The target was a thioesterase domain-containing protein from Cellvibrionales.

Target sequence: MQFVVRSVELVYQKPAVLDDILDISANLTKLSKVSFEMQQNIFRDGDLLVEAKVKIACISNDVKRPLAFPEEIHQTLKKYVC

Starting minibinder sequence: ERVVPVVAERTENGFTFKFKLTDAKPGETVIARVRLVDGDEVLAEYRLRITVEATDDGPYLIFEPLN

All structures and binding outcomes described here were computational predictions, and none was measured.

## Variant 1: positions 41 and 48

Mutating binder glutamate 41 to serine and leucine 48 to phenylalanine left the predicted stability of the complex about the same, so the starting design remained the parent sequence. Glu41, in the binder's fourth strand, had sat near the like charge of target Glu72. Serine removed that pairing but found no steady partner, while residue 48 only grazed target Gln40 with either side chain.

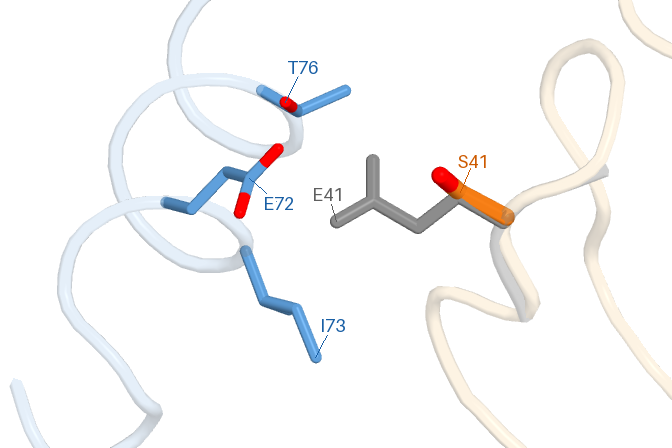
Glutamate 41 to serine, with the old side chain in gray, the new one in orange, and target Glu72, Ile73 and Thr76 in blue. In every panel, a dashed line is a polar contact in that particular model; the text counts only contacts that most of the models share.

## Variant 2: position 17

Phenylalanine 17 to lysine scored level with the parent sequence and was not kept. This second-strand residue retained its backbone hydrogen bond to target Ile24 but lost its side-chain contact there. Binder Phe19 and Val34 now reached Ile24, which may have made up for the missing ring.

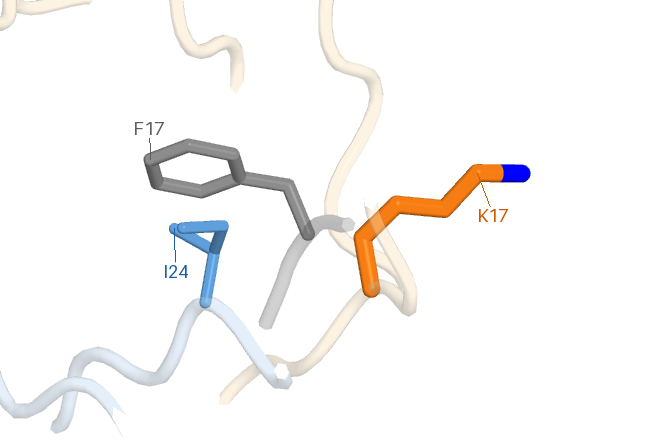
Phenylalanine 17 to lysine, beside target Ile24.

## Variant 3: positions 20 and 65

Lysine 20 to glutamine with proline 65 to methionine was predicted to stabilize the complex, and this variant became the parent sequence. In a binder loop, Gln20 still lay against target Asp19 and Ile21 and added a hydrogen bond to the Asp19 backbone. In the fifth strand, Met65 kept proline's contacts with target Val8 and Val54 and extended to Val5. A flexible, nonpolar side chain plausibly suited this cluster of valines, but either mutation could have supplied the gain.

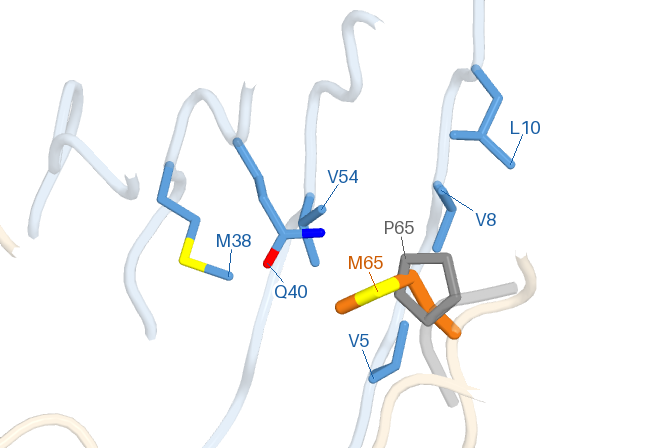
Proline 65 to methionine, among target residues including Val5, Val8 and Val54.

## Variant 4: positions 15 and 65

Combining phenylalanine 15 to glutamate with methionine 65 to phenylalanine gave a variant that scored far below the parent sequence and was dropped. Glu15, in the second strand, held the backbone bond to target Ala26 and the contact with Tyr80 but lost Leu28, placing a charge on a largely nonpolar surface. Phe65 gave up target Val5 and reached Leu10, Gln40 and Ala52. The hydrogen bond from binder Arg10 to target Tyr80 also disappeared. This variant alone could not apportion the loss.

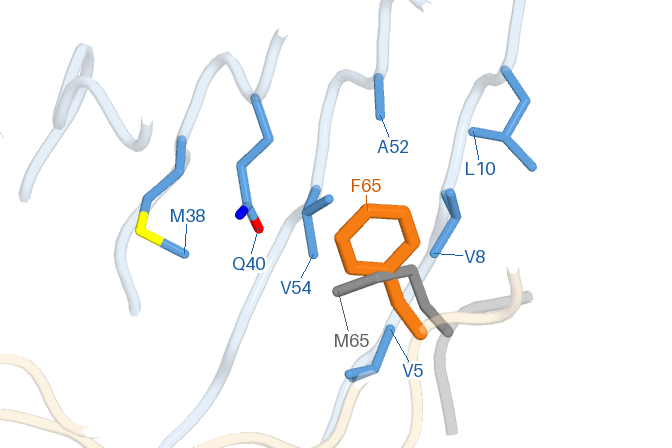
Methionine 65 to phenylalanine, with target residues including Val5, Leu10, Gln40 and Ala52.

## Variant 5: position 15

Phenylalanine 15 to tryptophan made no appreciable difference to predicted stability, and the parent sequence stood. Like glutamate, tryptophan kept target Ala26 and Tyr80 and lost Leu28. Losing Leu28 was therefore unlikely, by itself, to explain the previous large drop.

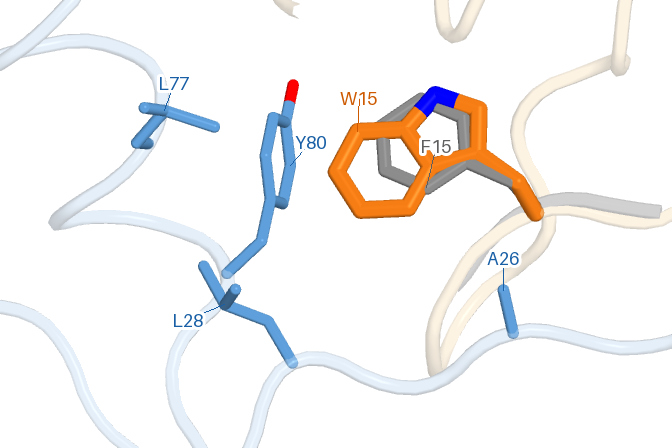
Phenylalanine 15 to tryptophan, near target Ala26, Leu28, Leu77 and Tyr80.

## Variant 6: positions 14 and 46

With glycine 14 to leucine and tyrosine 46 to alanine, the design scored about the same as the parent sequence, which was retained. Leu14, in the second strand, rested against target Asn27, which glycine had only brushed. In the fourth strand, alanine gave up all that Tyr46 had provided: contacts with target Met38, Gln40 and Ile56, and a hydrogen bond to Gln40. A gain may have cancelled a loss, or both mutations may have mattered little.

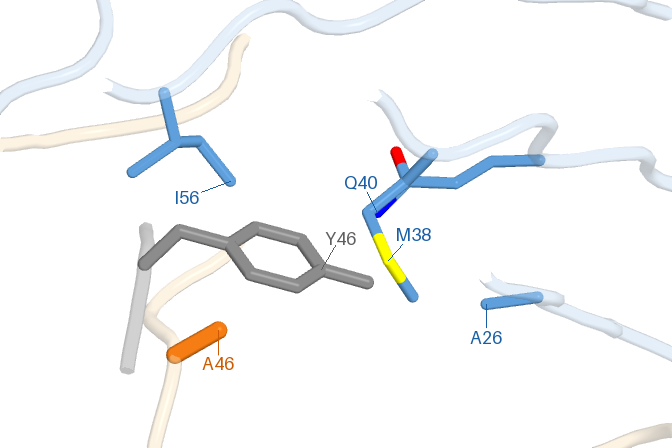
Tyrosine 46 to alanine, facing target Ala26, Met38, Gln40 and Ile56.

## Variant 7: positions 59 and 63

Proline 59 to glutamate and phenylalanine 63 to tyrosine were together predicted to destabilize the complex and were discarded. Both lay in the fifth strand. Pro59 had nestled against target Val17 and Leu18, with a backbone hydrogen bond to Leu18, whereas glutamate hardly engaged that loop. Tyr63 kept its backbone bond to target Tyr12 but no longer packed against it, and brought a hydroxyl among Ala16, Leu22, Ile42 and Val50. Added polarity at either hydrophobic site could have been responsible.

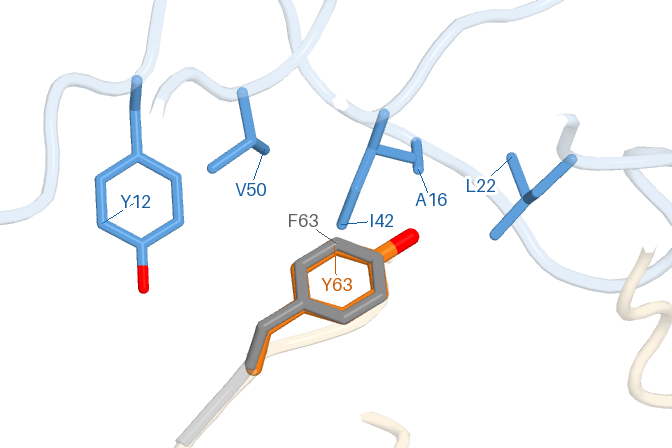
Phenylalanine 63 to tyrosine, among target Tyr12, Ala16, Leu22, Ile42 and Val50.

## Variant 8: position 36

Leucine 36 to valine scored below the parent sequence and was not carried forward. This third-strand leucine had only skimmed target Ala26, Leu28 and Met38, and valine made no lasting contact, so the direct interactions explained little. The cost may have been indirect: binder Phe15 shifted from target Leu28 and Tyr80 onto Ala26, and binder Asp38 left target Thr76.

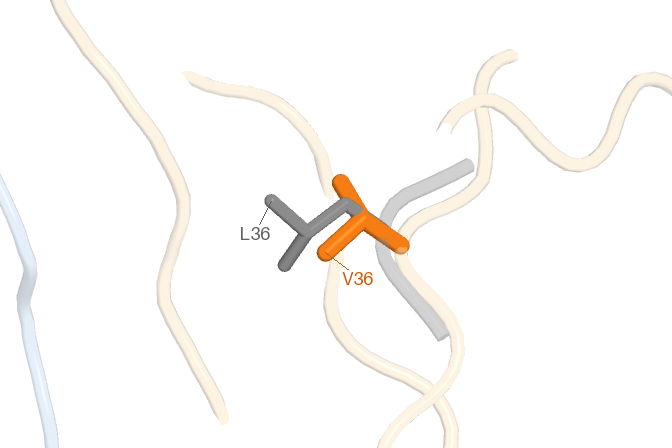
Leucine 36 to valine, with the old binder overlaid on the new pose and no target residue near enough to draw.

## Variant 9: position 43

Shortening leucine 43 to valine was predicted to destabilize the complex, so leucine stayed. From the fourth strand it had spanned Thr76, Leu77 and Tyr80 on the target helix, while valine reached only the first two. The shorter, beta-branched side chain probably fitted the helix face less well. A new salt bridge between binder Asp38 and target Lys79 did not rescue the variant.

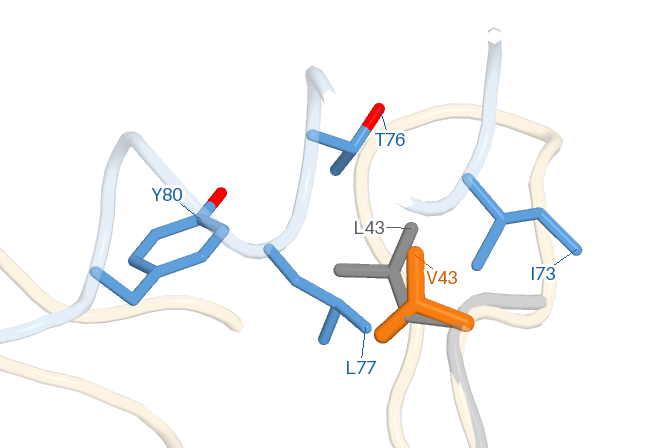
Leucine 43 to valine, opposite target Ile73, Thr76, Leu77 and Tyr80.

## Variant 10: positions 41 and 61

The pairing of glutamate 41 to histidine with leucine 61 to valine scored below the parent sequence and was set aside. His41 replaced the like-charge approach to target Glu72 with a hydrogen bond, but lost the one glutamate made to Thr76. In the fifth strand, Val61 preserved the backbone bond to target Ala16 but fell short of Leu18, and binder Pro59 slipped off target Val17. Thinner coverage of this nonpolar loop was a plausible cause, though the mutations were not separated.

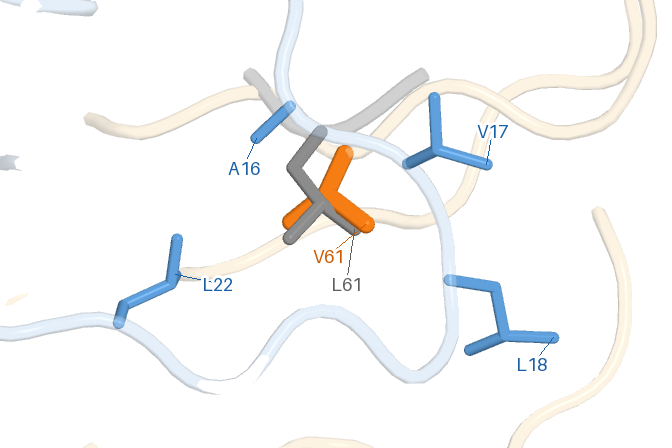
Leucine 61 to valine, alongside target Ala16, Val17, Leu18 and Leu22.

## Variant 11: position 18

Predicted stability was essentially unchanged by lysine 18 to glutamate, and the mutation was not adopted. The second-strand lysine had formed a salt bridge with target Asp23. Glutamate put a like charge there instead and touched target Ile21. Tolerance of a full charge reversal suggested that the bridge contributed little, as is common for ion pairs exposed to water.

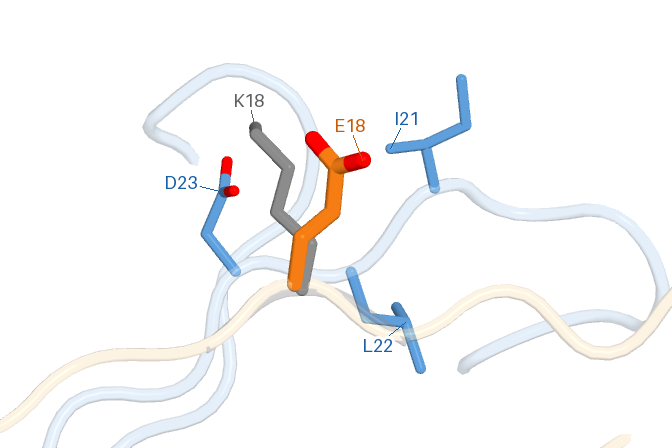
Lysine 18 to glutamate, next to target Ile21, Leu22 and Asp23.

## Variant 12: positions 17 and 60

Phenylalanine 17 to tyrosine plus tyrosine 60 to arginine scored on a par with the parent sequence, which stayed in place. Tyr17 reproduced both the backbone bond and the packing with target Ile24. Arg60, in the fifth strand, held target Pro15 but released Val17, and binder Pro59 and Leu61 lost some contact with the same loop. Some loosening there was apparently tolerable, which made the explanation for variant 10 less certain.

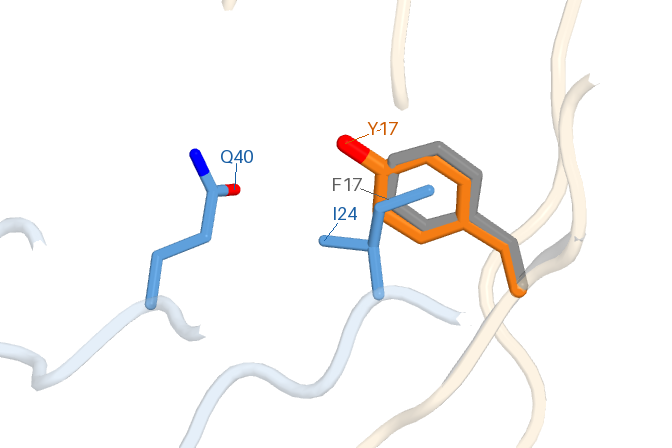
Phenylalanine 17 to tyrosine, with target Ile24 and Gln40.

## Variant 13: position 45

Glutamate 45 to isoleucine was predicted neither to stabilize nor to destabilize the complex and was left behind. Isoleucine, in the fourth strand, settled against target Phe3, which glutamate had scarcely reached. The nonpolar pairing made chemical sense but was perhaps too peripheral to matter.

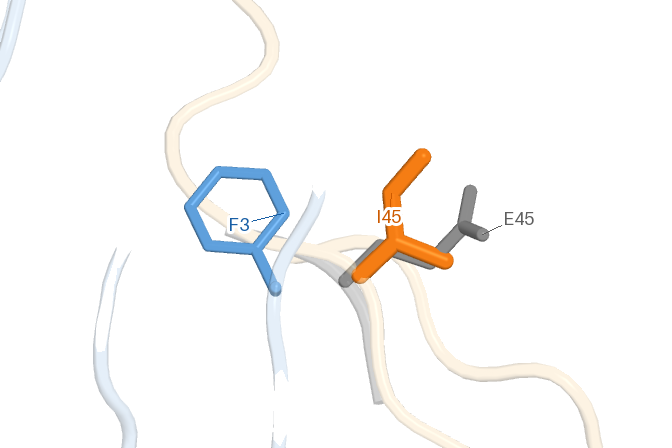
Glutamate 45 to isoleucine, beside target Phe3.

## Variant 14: position 15

Changing phenylalanine 15 to histidine was neutral in the predictions, so phenylalanine remained. Histidine behaved like tryptophan, keeping the backbone bond to target Ala26 and the contact with Tyr80 while losing Leu28. The site seemed to accept aromatic rings of quite different size and polarity.

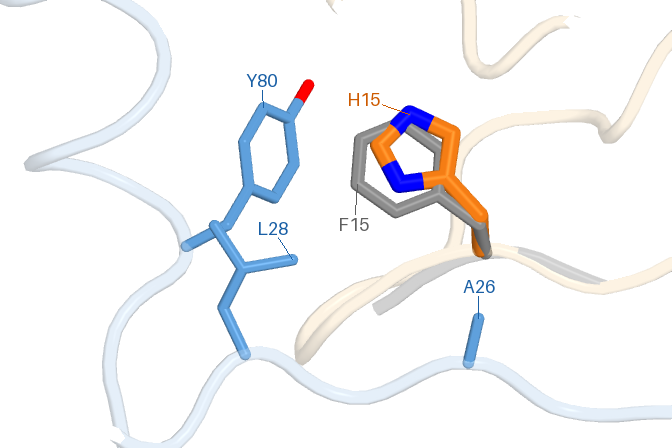
Phenylalanine 15 to histidine, near target Ala26, Leu28 and Tyr80.

## Variant 15: position 65

On its own, methionine 65 to phenylalanine scored below the parent sequence and was rejected. The ring again traded target Val5 for Leu10, Gln40 and Ala52 while keeping Val8 and Val54. Touching more residues did not help, possibly because a rigid ring met the polar Gln40 without offering a hydrogen bond. The drop was smaller than in variant 4, implying that Glu15 had added a penalty there.

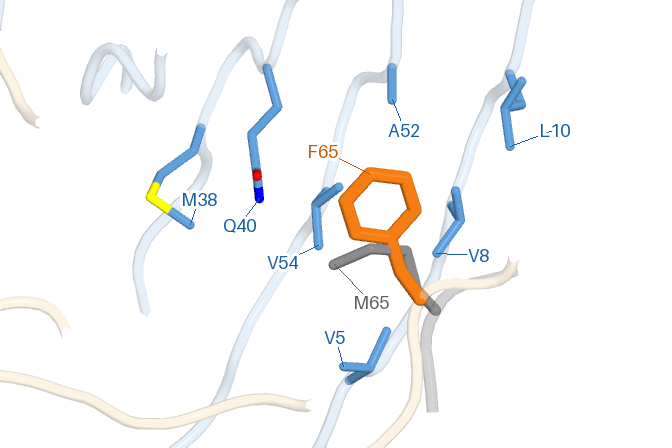
Methionine 65 to phenylalanine, among target residues including Val5, Val8, Gln40 and Val54.

## Variant 16: position 14

Glycine 14 to leucine alone was predicted to stabilize the complex, giving a new parent sequence. Leu14 again lay against target Asn27. Nearby, binder Asn13 gained target Tyr80 and Cys82, and binder Thr16 exchanged its hydrogen bond to target Ile24 for contact with Ser25. Leucine probably added contact surface and steadied a strand that glycine had left flexible.

Binder Phe15 and Leu43 both lost target Tyr80, so neither contact appeared indispensable. Comparison with variant 6 also suggested that removing Tyr46 had cancelled the benefit of Leu14.

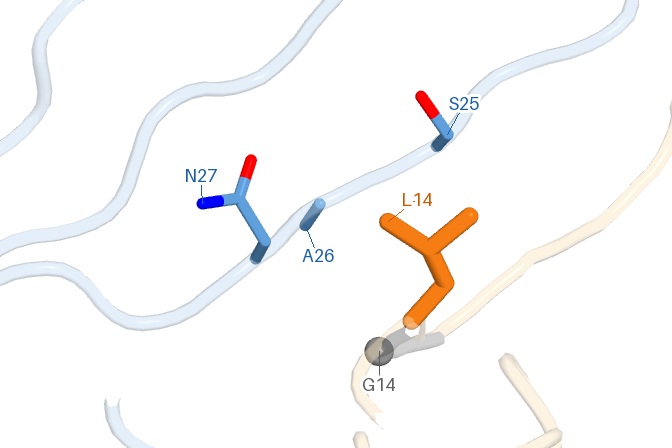
Glycine 14 to leucine, alongside target Ser25, Ala26 and Asn27.

## Variant 17: positions 62 and 65

Isoleucine 62 to threonine with methionine 65 to tyrosine scored about even with the new parent sequence and was not retained. Residue 62, in the fifth strand, made only glancing contact with target Tyr12 in either form. Tyr65 reached the same target residues as phenylalanine had, but also kept Val5 and hydrogen-bonded to Gln40. Those differences could explain why this ring was tolerated, although the second mutation and the changed parent sequence clouded the comparison.

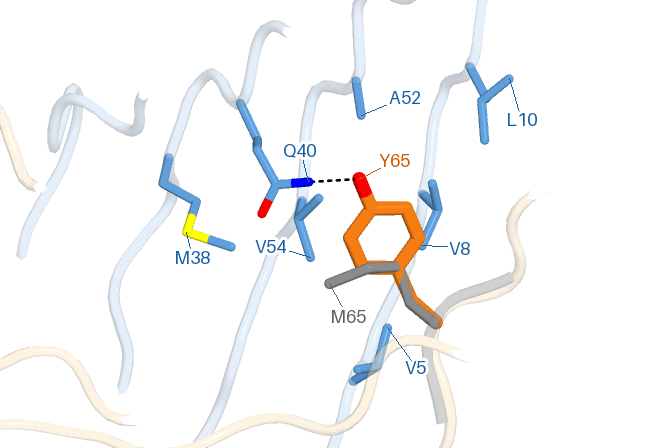
Methionine 65 to tyrosine, with target residues including Val5, Leu10, Gln40 and Val54.

## The final design and what the target favored

The best design was variant 16: ERVVPVVAERTENLFTFKFQLTDAKPGETVIARVRLVDGDEVLAEYRLRITVEATDDGPYLIFEMLN

It carried glycine 14 to leucine, lysine 20 to glutamine and proline 65 to methionine. It scored far above the starting design, and its interface was predicted with confidence.

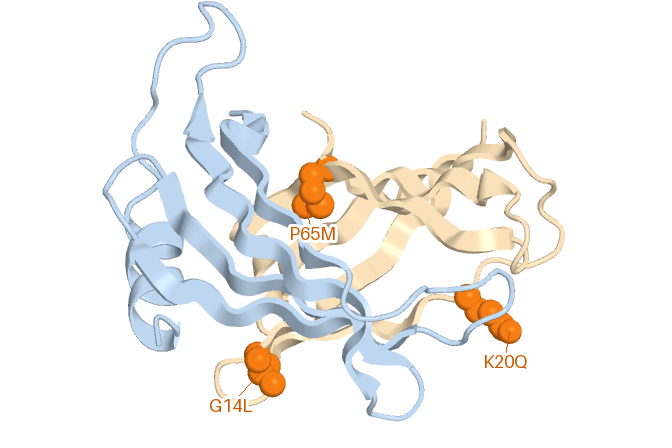
The whole final complex, with the target in pale blue, the binder in pale orange and the side chains that differ from the start as orange spheres.

The modelled interface rested on backbone hydrogen bonds. Binder residues 15, 17, 19 and 21 paired with target Ala26, Ile24, Leu22 and Asp19, while binder residues 59, 61 and 63 bonded to target Leu18, Ala16 and Tyr12. Along the first stretch, binder positions 17 and 18 tolerated changes of charge and position 15 accepted each ring tried. The predictions preferred leucine to glycine at 14, the only gain traced to a single mutation.

Around that framework, they favored nonpolar side chains with enough reach: leucine at binder positions 36 and 43 and, on the evidence of paired mutations, Pro59, Leu61 and Phe63. Binder Tyr46 appeared worth keeping for its packing and its hydrogen bond to target Gln40. At the target's valine cluster they favored a flexible methionine at binder position 65, introduced together with Gln20, with tyrosine a possible alternative.

The predictions argued against valine at binder position 36 or 43, phenylalanine at 65 and probably glutamate at 15, as well as Glu59 with Tyr63 and His41 with Val61. Neither variant that removed the like charge near target Glu72 brought a predicted gain, and extra contacts alone were no guarantee of one.